# Side-chain replacements in a minibinder against the ATP synthase epsilon chain

The starting design is a 94-residue, four-helix minibinder that lies across both the strands and the helical region of its target, the ATP synthase epsilon chain from Pseudomonadota. All structures and binding effects described here are computed, and none has been measured.

Target sequence: MSGSPPWPQARDIHLRIADPGAVAIDAQGIRSVRASDASGGFGLWPGHEDLLAVLTVGVVSWRDQSDQWHHCAVRGGVLAMRQGNDIHVATREAIAGDDLQLLEQTVIARLHSRQLAQDEAQRETRQLELRALRELMRPLRRSAVTAHTDLGTLP

Starting design: DDDEIEEEARFFKKLIKKLLKFLEKIKDDEKKDLDAYADTFDDAADVISKMKDPDTKRKQYIKLILVLISEFFDEKDKKKLKKVLEKILKEVED

Structure prediction before any mutation:
């Protein structure tokens, strides 16, 4: 070991992935995390600025202190990074797997099917949700934040 | 104008917390496991609260709320969610 660097270093990442029933992943000493949202894949590292991302069906991957990669399939949800070292994920479904190719070939297709079925079942109620949200926000609205039909799709 | 922006942020945070309480009632099986899930949404709201641009802040809160609502809008939970939203609206109007 060549010694400590002369400047402060960001602490390693603590990654937690939970669905409504359980904490699926709770990992310390993580060197990097990769995830994806509607815009594509992105990476997170120790010291990264605070971030909110809405996840798609995809794989969250992370590298431990031995540079070994680990993977967890997720079905949507939210990723929040805070204080340069805490990454918390809430997802509808979390399924860990040791083999990325196997996870992508067998689990991800199933999660896409479940998400599509959920989207179809929620199609009519989504319009009701958007209407209800607009009504709840009517007394507070000062700008055209909800002026478009794309309330559910924000940049 | 700053007062109205702060009031709007308080409204969104209050709405998120009430929706999370509704989730806890729906997922009454194991509150400990749901705590980690709910904490992530609180963490997300905290990230949004530190954003500087009011329009971005508003858009991100709406996005977060819609994600949270989509988690609860199974067919069997539809009536309960509607009642919760109506109750929250009454409380905010006070």
């Amino acid at each position: 070991m060549s010694g400590s660097p002369p400047w402060p270093q960001a602490r390693d990442i603590h990654l937690r992935i939970a669905d409504p029933g359980a904490v699926a992943i709770d990992a310390q000493g993580i060197r990097s995390v990769r995830a994806s949202d509607a815009s594509g894949g992105f990476g997170l590292w120790p010291g990264h600025e605070d971030l909110l991302a809405v996840l798609t069906v995809g794989v969250v991957s992370w590298r431990d202190q031995s540079d070994q990669w680990h993977h967890c399939a997720v079905r949507g949800g939210v990723l929040a990074m805070r204080q340069g070292n805490d990454i918390h994920v809430a997802t509808r479904e979390a399924i860990a797997g040791d083999d990325l190719q196997l996870l992508e070939q067998t689990v991800i297709a199933r999660l896409h099917s479940r998400q599509l079925a959920q989207d179809e079942a929620q199609r009519e109620t989504r319009q009701l949700e958007l209407r209800a949200l607009r009504e709840l926000m009517r007394p507070l609205r000062r700008s055209a934040v909800t002026a478009h039909t794309d309330l559910g799709t924000l940049p | 104008d700053d007062d109205e922006i702060e009031e709007e942020a308080r409204f969104f945070k209050k709405l998120i917390k009430k929706l999370l309480k509704f989730l806890e009632k729906i997922k009454d099986d194991e509150k400990k496991d749901l705590d980690a899930y709910a904490d992530t949404f609180d963490d997300a709201a905290d990230v949004i609260s530190k954003m500087k641009d009011p329009d971005t802040k508003r858009k991100q809160y709406i996005k977060l709320i819609l994600v949270l609502i989509s988690e609860f809008f199974d067919e069997k939970d539809k009536k309960k969610l509607k009642k919760v939203l109506e109750k929250i609206l009454k409380e905010v109007e006070d």

Binder helix 2 covers the strands, placing Tyr37, Thr40 and Phe41 around target Ala90, while Asp43 and Asp46 form salt bridges with target Arg82. Helix 3 spans both regions, touching target Val54, Val78 and Leu133. Helices 1 and 4 meet the hydrophobic patch around target Leu136.

## K50R and D74N

Together, K50R and D74N leave predicted binding about as it is. Binder Arg50 forms a salt bridge with target Asp50, which the lysine only grazed, while position 74 makes no lasting contact in either form. The added bridge brings no evident gain, and the starting design remains the current lead.

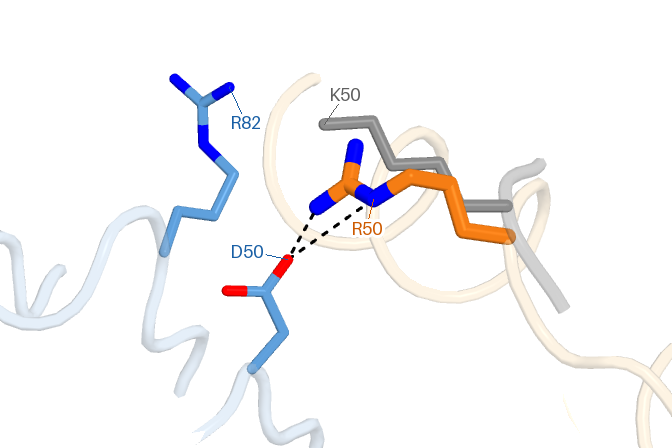
K50R near target Asp50 and Arg82, with the old side chain in gray, the new one in orange and target residues in blue. Here and below, any dashes link polar atoms that lie close in one sampled model; some don't hold up in repeat predictions, and the text doesn't count them.

## L34Y, A44L and I62M

This mutant is predicted to bind far more weakly than the current lead. In the lead, binder Leu34 rests on target Pro20, Ile62 meets target Met137, and Ala44 skims target Leu52 and Ala80. The mutant cannot be placed reliably, so crowding by the larger side chains is only a possible cause.

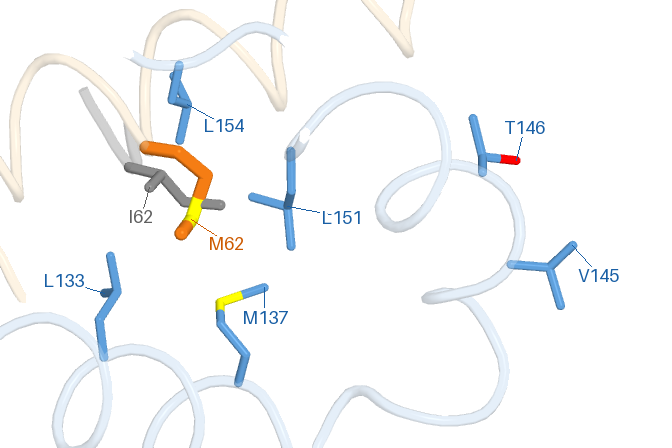
I62M among target Leu133, Met137, Leu151 and Leu154.

## L66I and F73L

The L66I, F73L mutant is expected to associate with the target about as readily as the current lead. Binder residue 66 keeps target Leu133 and trades Leu151 for Leu154. Binder Leu73 retains the backbone hydrogen bond to target Gln122 and adds packing there and on Thr125. Neither replacement is kept.

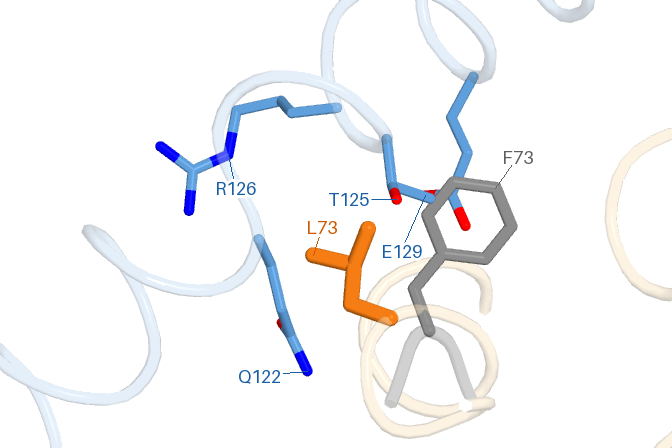
F73L beside target Gln122, Thr125 and Glu129.

## D43V, Q60N and E75I

The predicted outcome of D43V, Q60N and E75I is an improvement, and this mutant becomes the current lead. Binder Asp43 had a salt bridge to target Arg82 and a hydrogen bond to His88, whereas valine simply lies against both, suggesting that nonpolar contact can serve here. Binder Asn60 keeps the contact with target Leu52, and Ile75 loses the glutamate's faint touch on target Ala121. No single replacement can be credited.

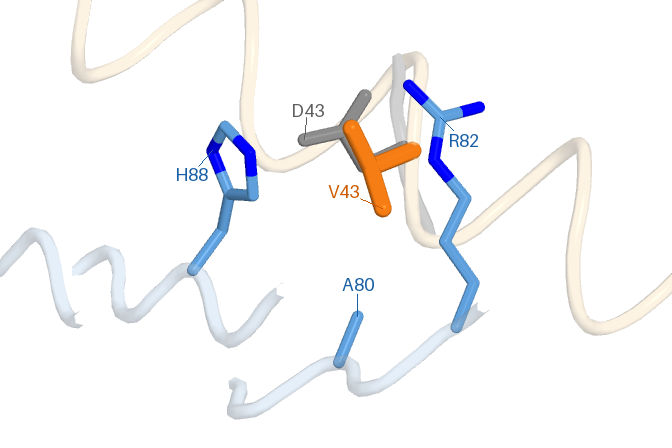
D43V with target Ala80, Arg82 and His88.

## K59R, K63R and E71Y

With K59R, K63R and E71Y, the modelled complex forms about as readily as before, so the lead stands. Binder Arg59 gains a salt bridge to target Asp150, and Arg63 stays on target Val54. Binder Tyr71 gives up the glutamate's bridge to target Arg92 and leans on Pro20 instead. These gains and losses may offset one another.

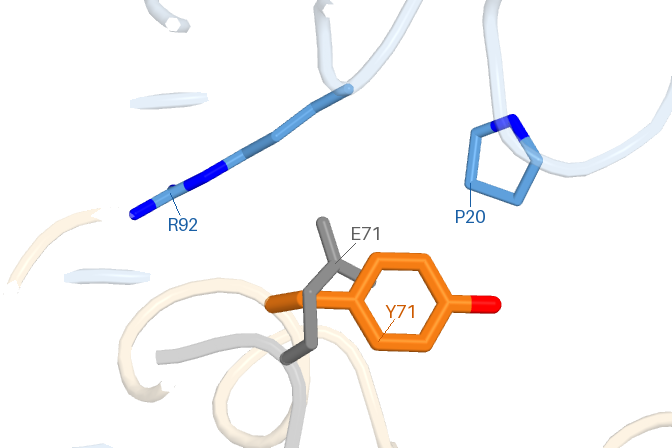
E71Y with target Pro20 and Arg92.

## Y37L and D46E

Relative to the current lead, Y37L and D46E make a better predicted binder, and both are carried forward. Binder Leu37 keeps target Asp19 and Pro20 but exchanges Ala90 for Ala18, while Glu46 preserves the bridge to target Arg82. Binder Phe72 now settles on target Pro20, Ala90 and Thr91, although Glu71 loses its bridge to target Arg92. The smaller leucine may make room for that phenylalanine ring, but its effect is not isolated.

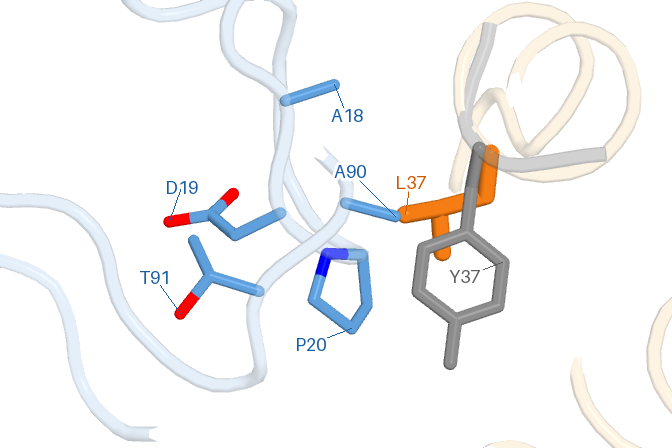
Y37L among target Ala18, Asp19, Pro20 and Ala90.

## L66K and E71F

L66K and E71F leave computed binding essentially unchanged and are not adopted. The binder shifts, and its residue 66 moves from target Leu130 to Leu133. Binder Phe71 exchanges the glutamate's hydrogen bonds for packing on target Pro20 and Ala90 through Arg92. Binder Phe72 loses target Pro20, so the neighboring rings may compete for one surface.

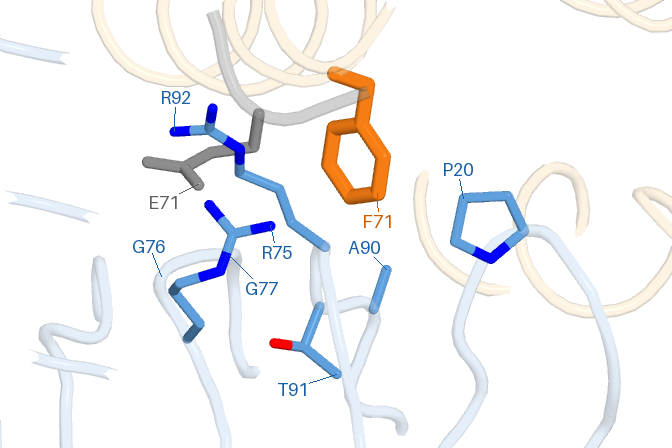
E71F with target Pro20, Ala90, Thr91 and Arg92.

## L15I, L64Q and F72E

Against the current lead, this mutant is predicted to bind much more weakly, and it has no dependable docked position. In the lead, binder Leu15 has no steady target contact, but Leu64 covers target Val78 and Phe72 covers the patch around target Ala90. Putting polar or charged groups on these largely nonpolar surfaces plausibly costs both packing and hydration.

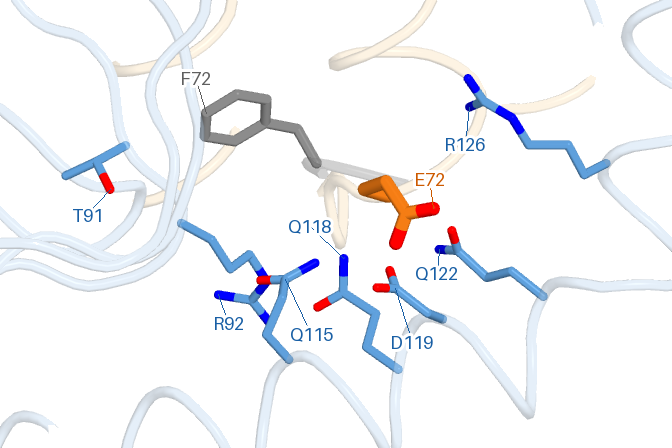
F72E overlaid on the lead's pose, near target Thr91, Arg92 and Gln118.

## F11M, A44L and R58M

The F11M, A44L, R58M mutant is expected to associate far less readily than the current lead, and its placement is uncertain. Binder Phe11 had rested on target Leu140, while Arg58 had no stable target partner. A44L again accompanies a large loss, which suggests, without proving, that space beside target Leu52 and Ala80 is limited.

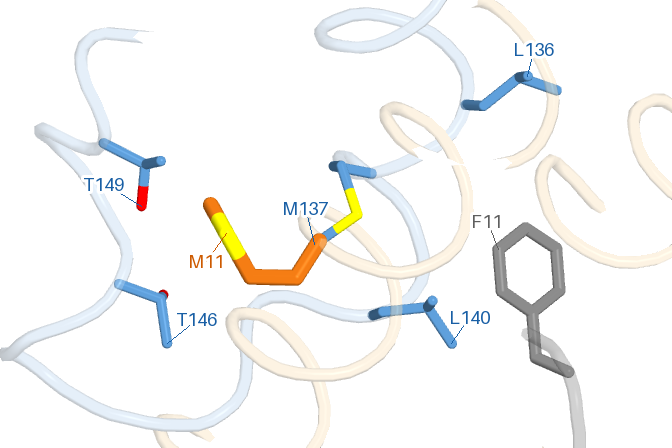
F11M overlaid on the lead's pose, near target Leu136, Met137 and Leu140.

## F11M, E46I and K63L

The computed outcome of F11M, E46I and K63L is a large loss, with no trustworthy bound arrangement. Isoleucine cannot reproduce the bridge from binder Glu46 to target Arg82, and methionine removes the ring that met target Leu140. Either could matter, whereas binder Lys63 has no persistent target contact in the lead.

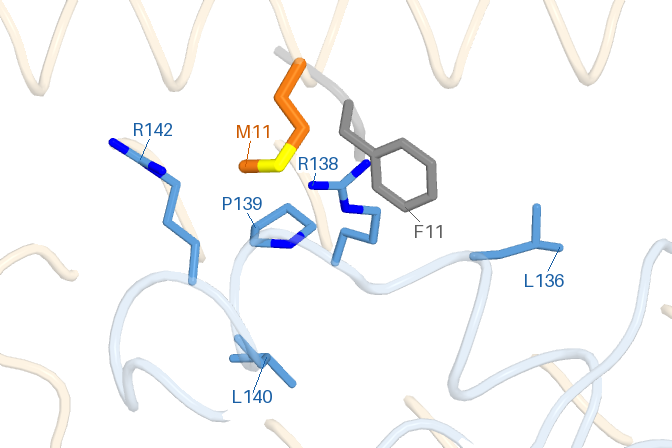
F11M with target Leu136, Pro139 and Leu140.

## S70K and D74E

With S70K and D74E, the complex is predicted to form about as readily, and the lead is unchanged. Binder Lys70 keeps the backbone hydrogen bonds to target Gln118 and Gln122 but approaches the like charge of Arg126. Binder Glu74 retains the aspartate's bridge to target Arg92. The preserved bonds may explain the even result.

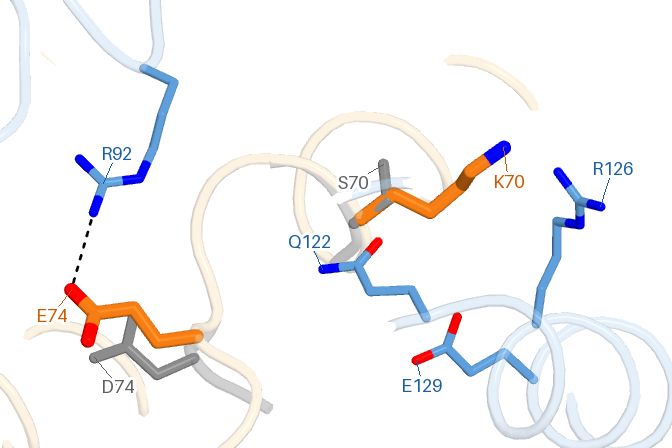
S70K and D74E with target Arg92, Gln122 and Arg126.

## F11Q, A36H and F41V

Relative to the current lead, F11Q, A36H and F41V make a much poorer predicted binder. The binder shifts: Gln11 only brushes target Leu140, and Val41 loses the phenylalanine's contact with target Val78. Binder His36 reaches target Ala22, where alanine had skimmed Ala18 and Val23, but this probably cannot repay the lost aromatic packing.

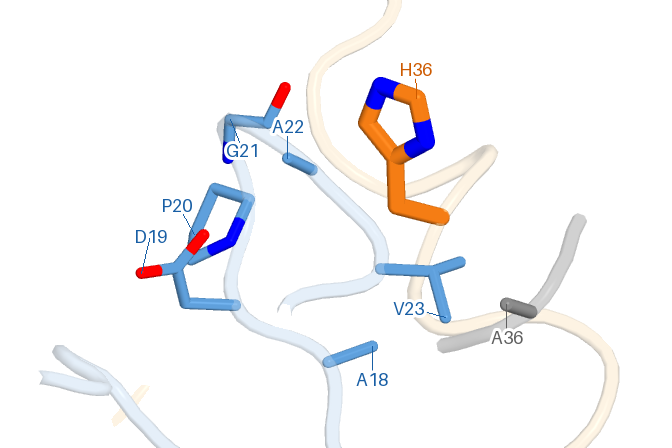
A36H beside target Ala18, Ala22 and Val23.

## V43Q, S70H and E93V

V43Q, S70H and E93V leave predicted binding where it is and are not retained. Binder Gln43 keeps the valine's packing and adds a hydrogen bond to target Arg82, which loses its bridge to binder Glu46. Binder His70 adds a hydrogen bond to target Gln122, and Val93 loses a marginal contact with target Pro139. Position 43 thus appears to tolerate a neutral polar residue.

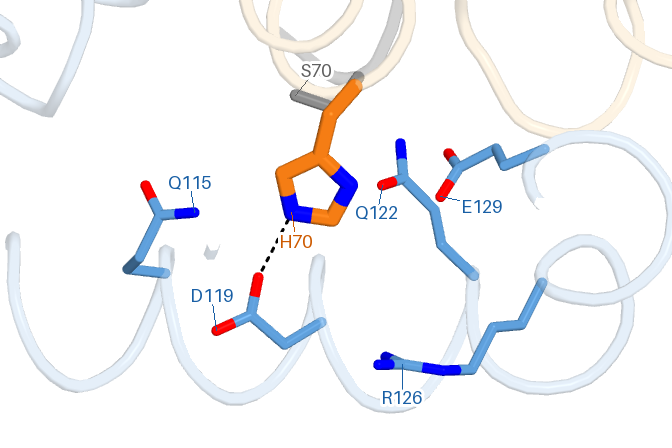
S70H with target Asp119, Gln122 and Arg126.

## A44N and E46K

This mutant is modelled as binding far more weakly than the current lead and cannot be positioned with confidence. Binder Lys46 puts a positive charge where glutamate paired with target Arg82, and Asn44 adds polar bulk near target Leu52 and Ala80. Repulsion and crowding are both plausible causes.

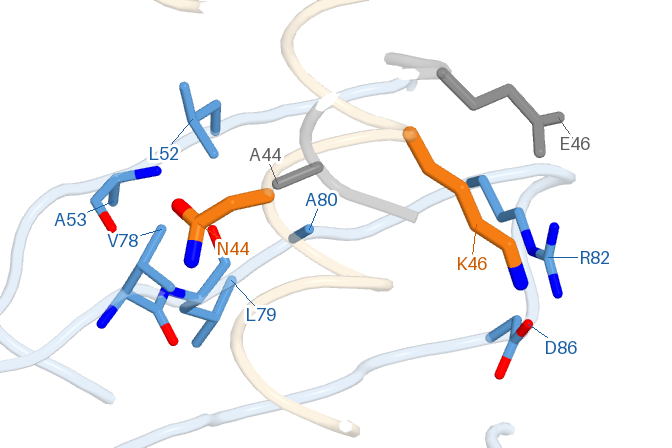
A44N and E46K overlaid on the lead's pose, near target Leu52, Ala80 and Arg82.

## F12L, I48M and I69R

The F12L, I48M, I69R mutant is predicted to associate much less readily than the current lead. In the lead, binder Phe12 meets target Met137, Ile48 meets target Leu52, and Ile69 just reaches target Glu129. Without a reliable mutant complex, the contacts do not explain the loss.

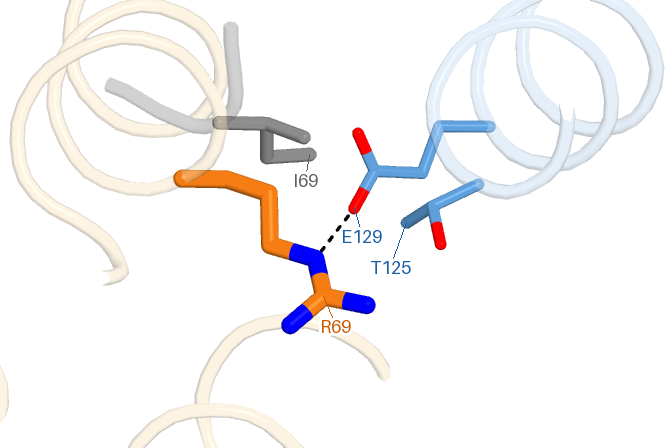
I69R beside target Thr125 and Glu129.

## L37K, T40I and S70T

The expected outcome of L37K, T40I and S70T is a large loss, and the binding mode is unresolved. Lysine brings charge to where binder Leu37 lay against target Ala18 through Pro20. Isoleucine may overfill the site of binder Thr40, on target His88 through Ala90. Binder position 70, with its backbone hydrogen bonds, has tolerated other residues and seems a less likely cause.

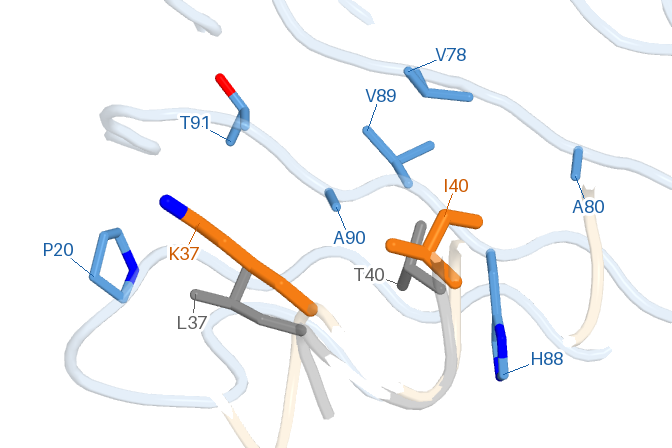
T40I and L37K with target Pro20, His88, Val89 and Ala90.

## L66K, S70K and K82M

With L66K, S70K and K82M, the complex is predicted to form more readily, and all three are kept. Binder Lys82 had no steady contact, whereas methionine nestles against target Leu128, Arg131 and Ala132. Binder residue 66 moves from target Leu130 to Leu133. Binder Lys70 keeps the backbone bond to target Gln122, loses that to Gln118 and lies along Glu129. Both lysines appeared earlier in neutral mutants, which points toward Met82, although a combined effect remains possible.

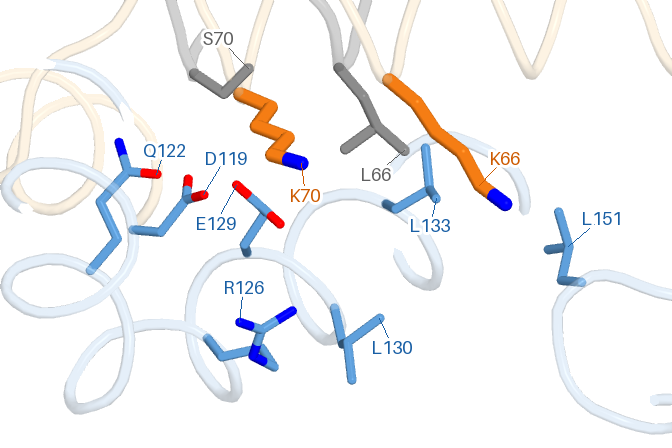
S70K and L66K with target Gln122, Glu129, Leu130 and Leu133.

## The final design

This last mutant is the best overall and is predicted to bind far better than the start. It carries Y37L, D43V, D46E, Q60N, L66K, S70K, E75I and K82M.

Final sequence: DDDEIEEEARFFKKLIKKLLKFLEKIKDDEKKDLDALADTFDVAAEVISKMKDPDTKRKNYIKLIKVLIKEFFDIKDKKKLMKVLEKILKEVED

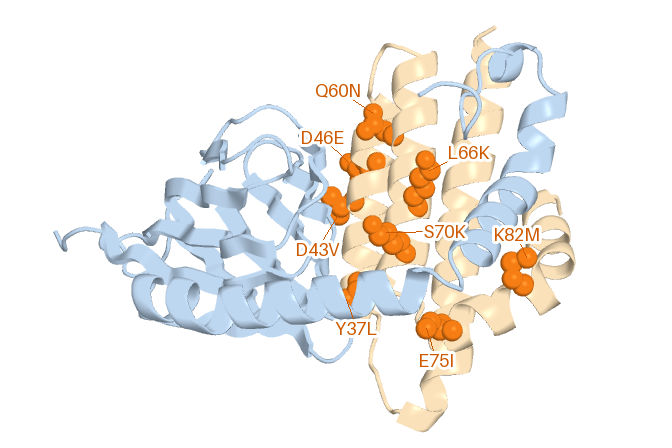
The final complex, with the target in pale blue, the binder in pale orange and side chains that differ from the start as orange spheres.

## What the target wants from a binder

The predictions favor nonpolar coverage of both target regions. On the strands and nearby loops, binder Leu37 and Phe72 share target Pro20, while Phe41 and Leu64 cover target Val78 and the compact Thr40 fits against target Ala90. Beside target Arg82, the favored pairing is an uncharged binder residue at 43 and an acidic one at 46. On the helical region, binder Phe11 and Phe12 meet target Leu140, and Met82 extends the packing to target Leu128. Binder positions 66 and 70 are more permissive, and both accept lysine.

Because replacements came in groups, the cautions are inferences. The predictions disfavor enlarging binder Ala44, replacing the acid at 46 with a nonpolar or basic residue, removing the rings at 11, 41 or 72, and putting polar or charged groups at 37 or 64. They also show no clear gain in mutants that add salt bridges at 50 or 59, and instead favor designs that preserve and extend close nonpolar packing.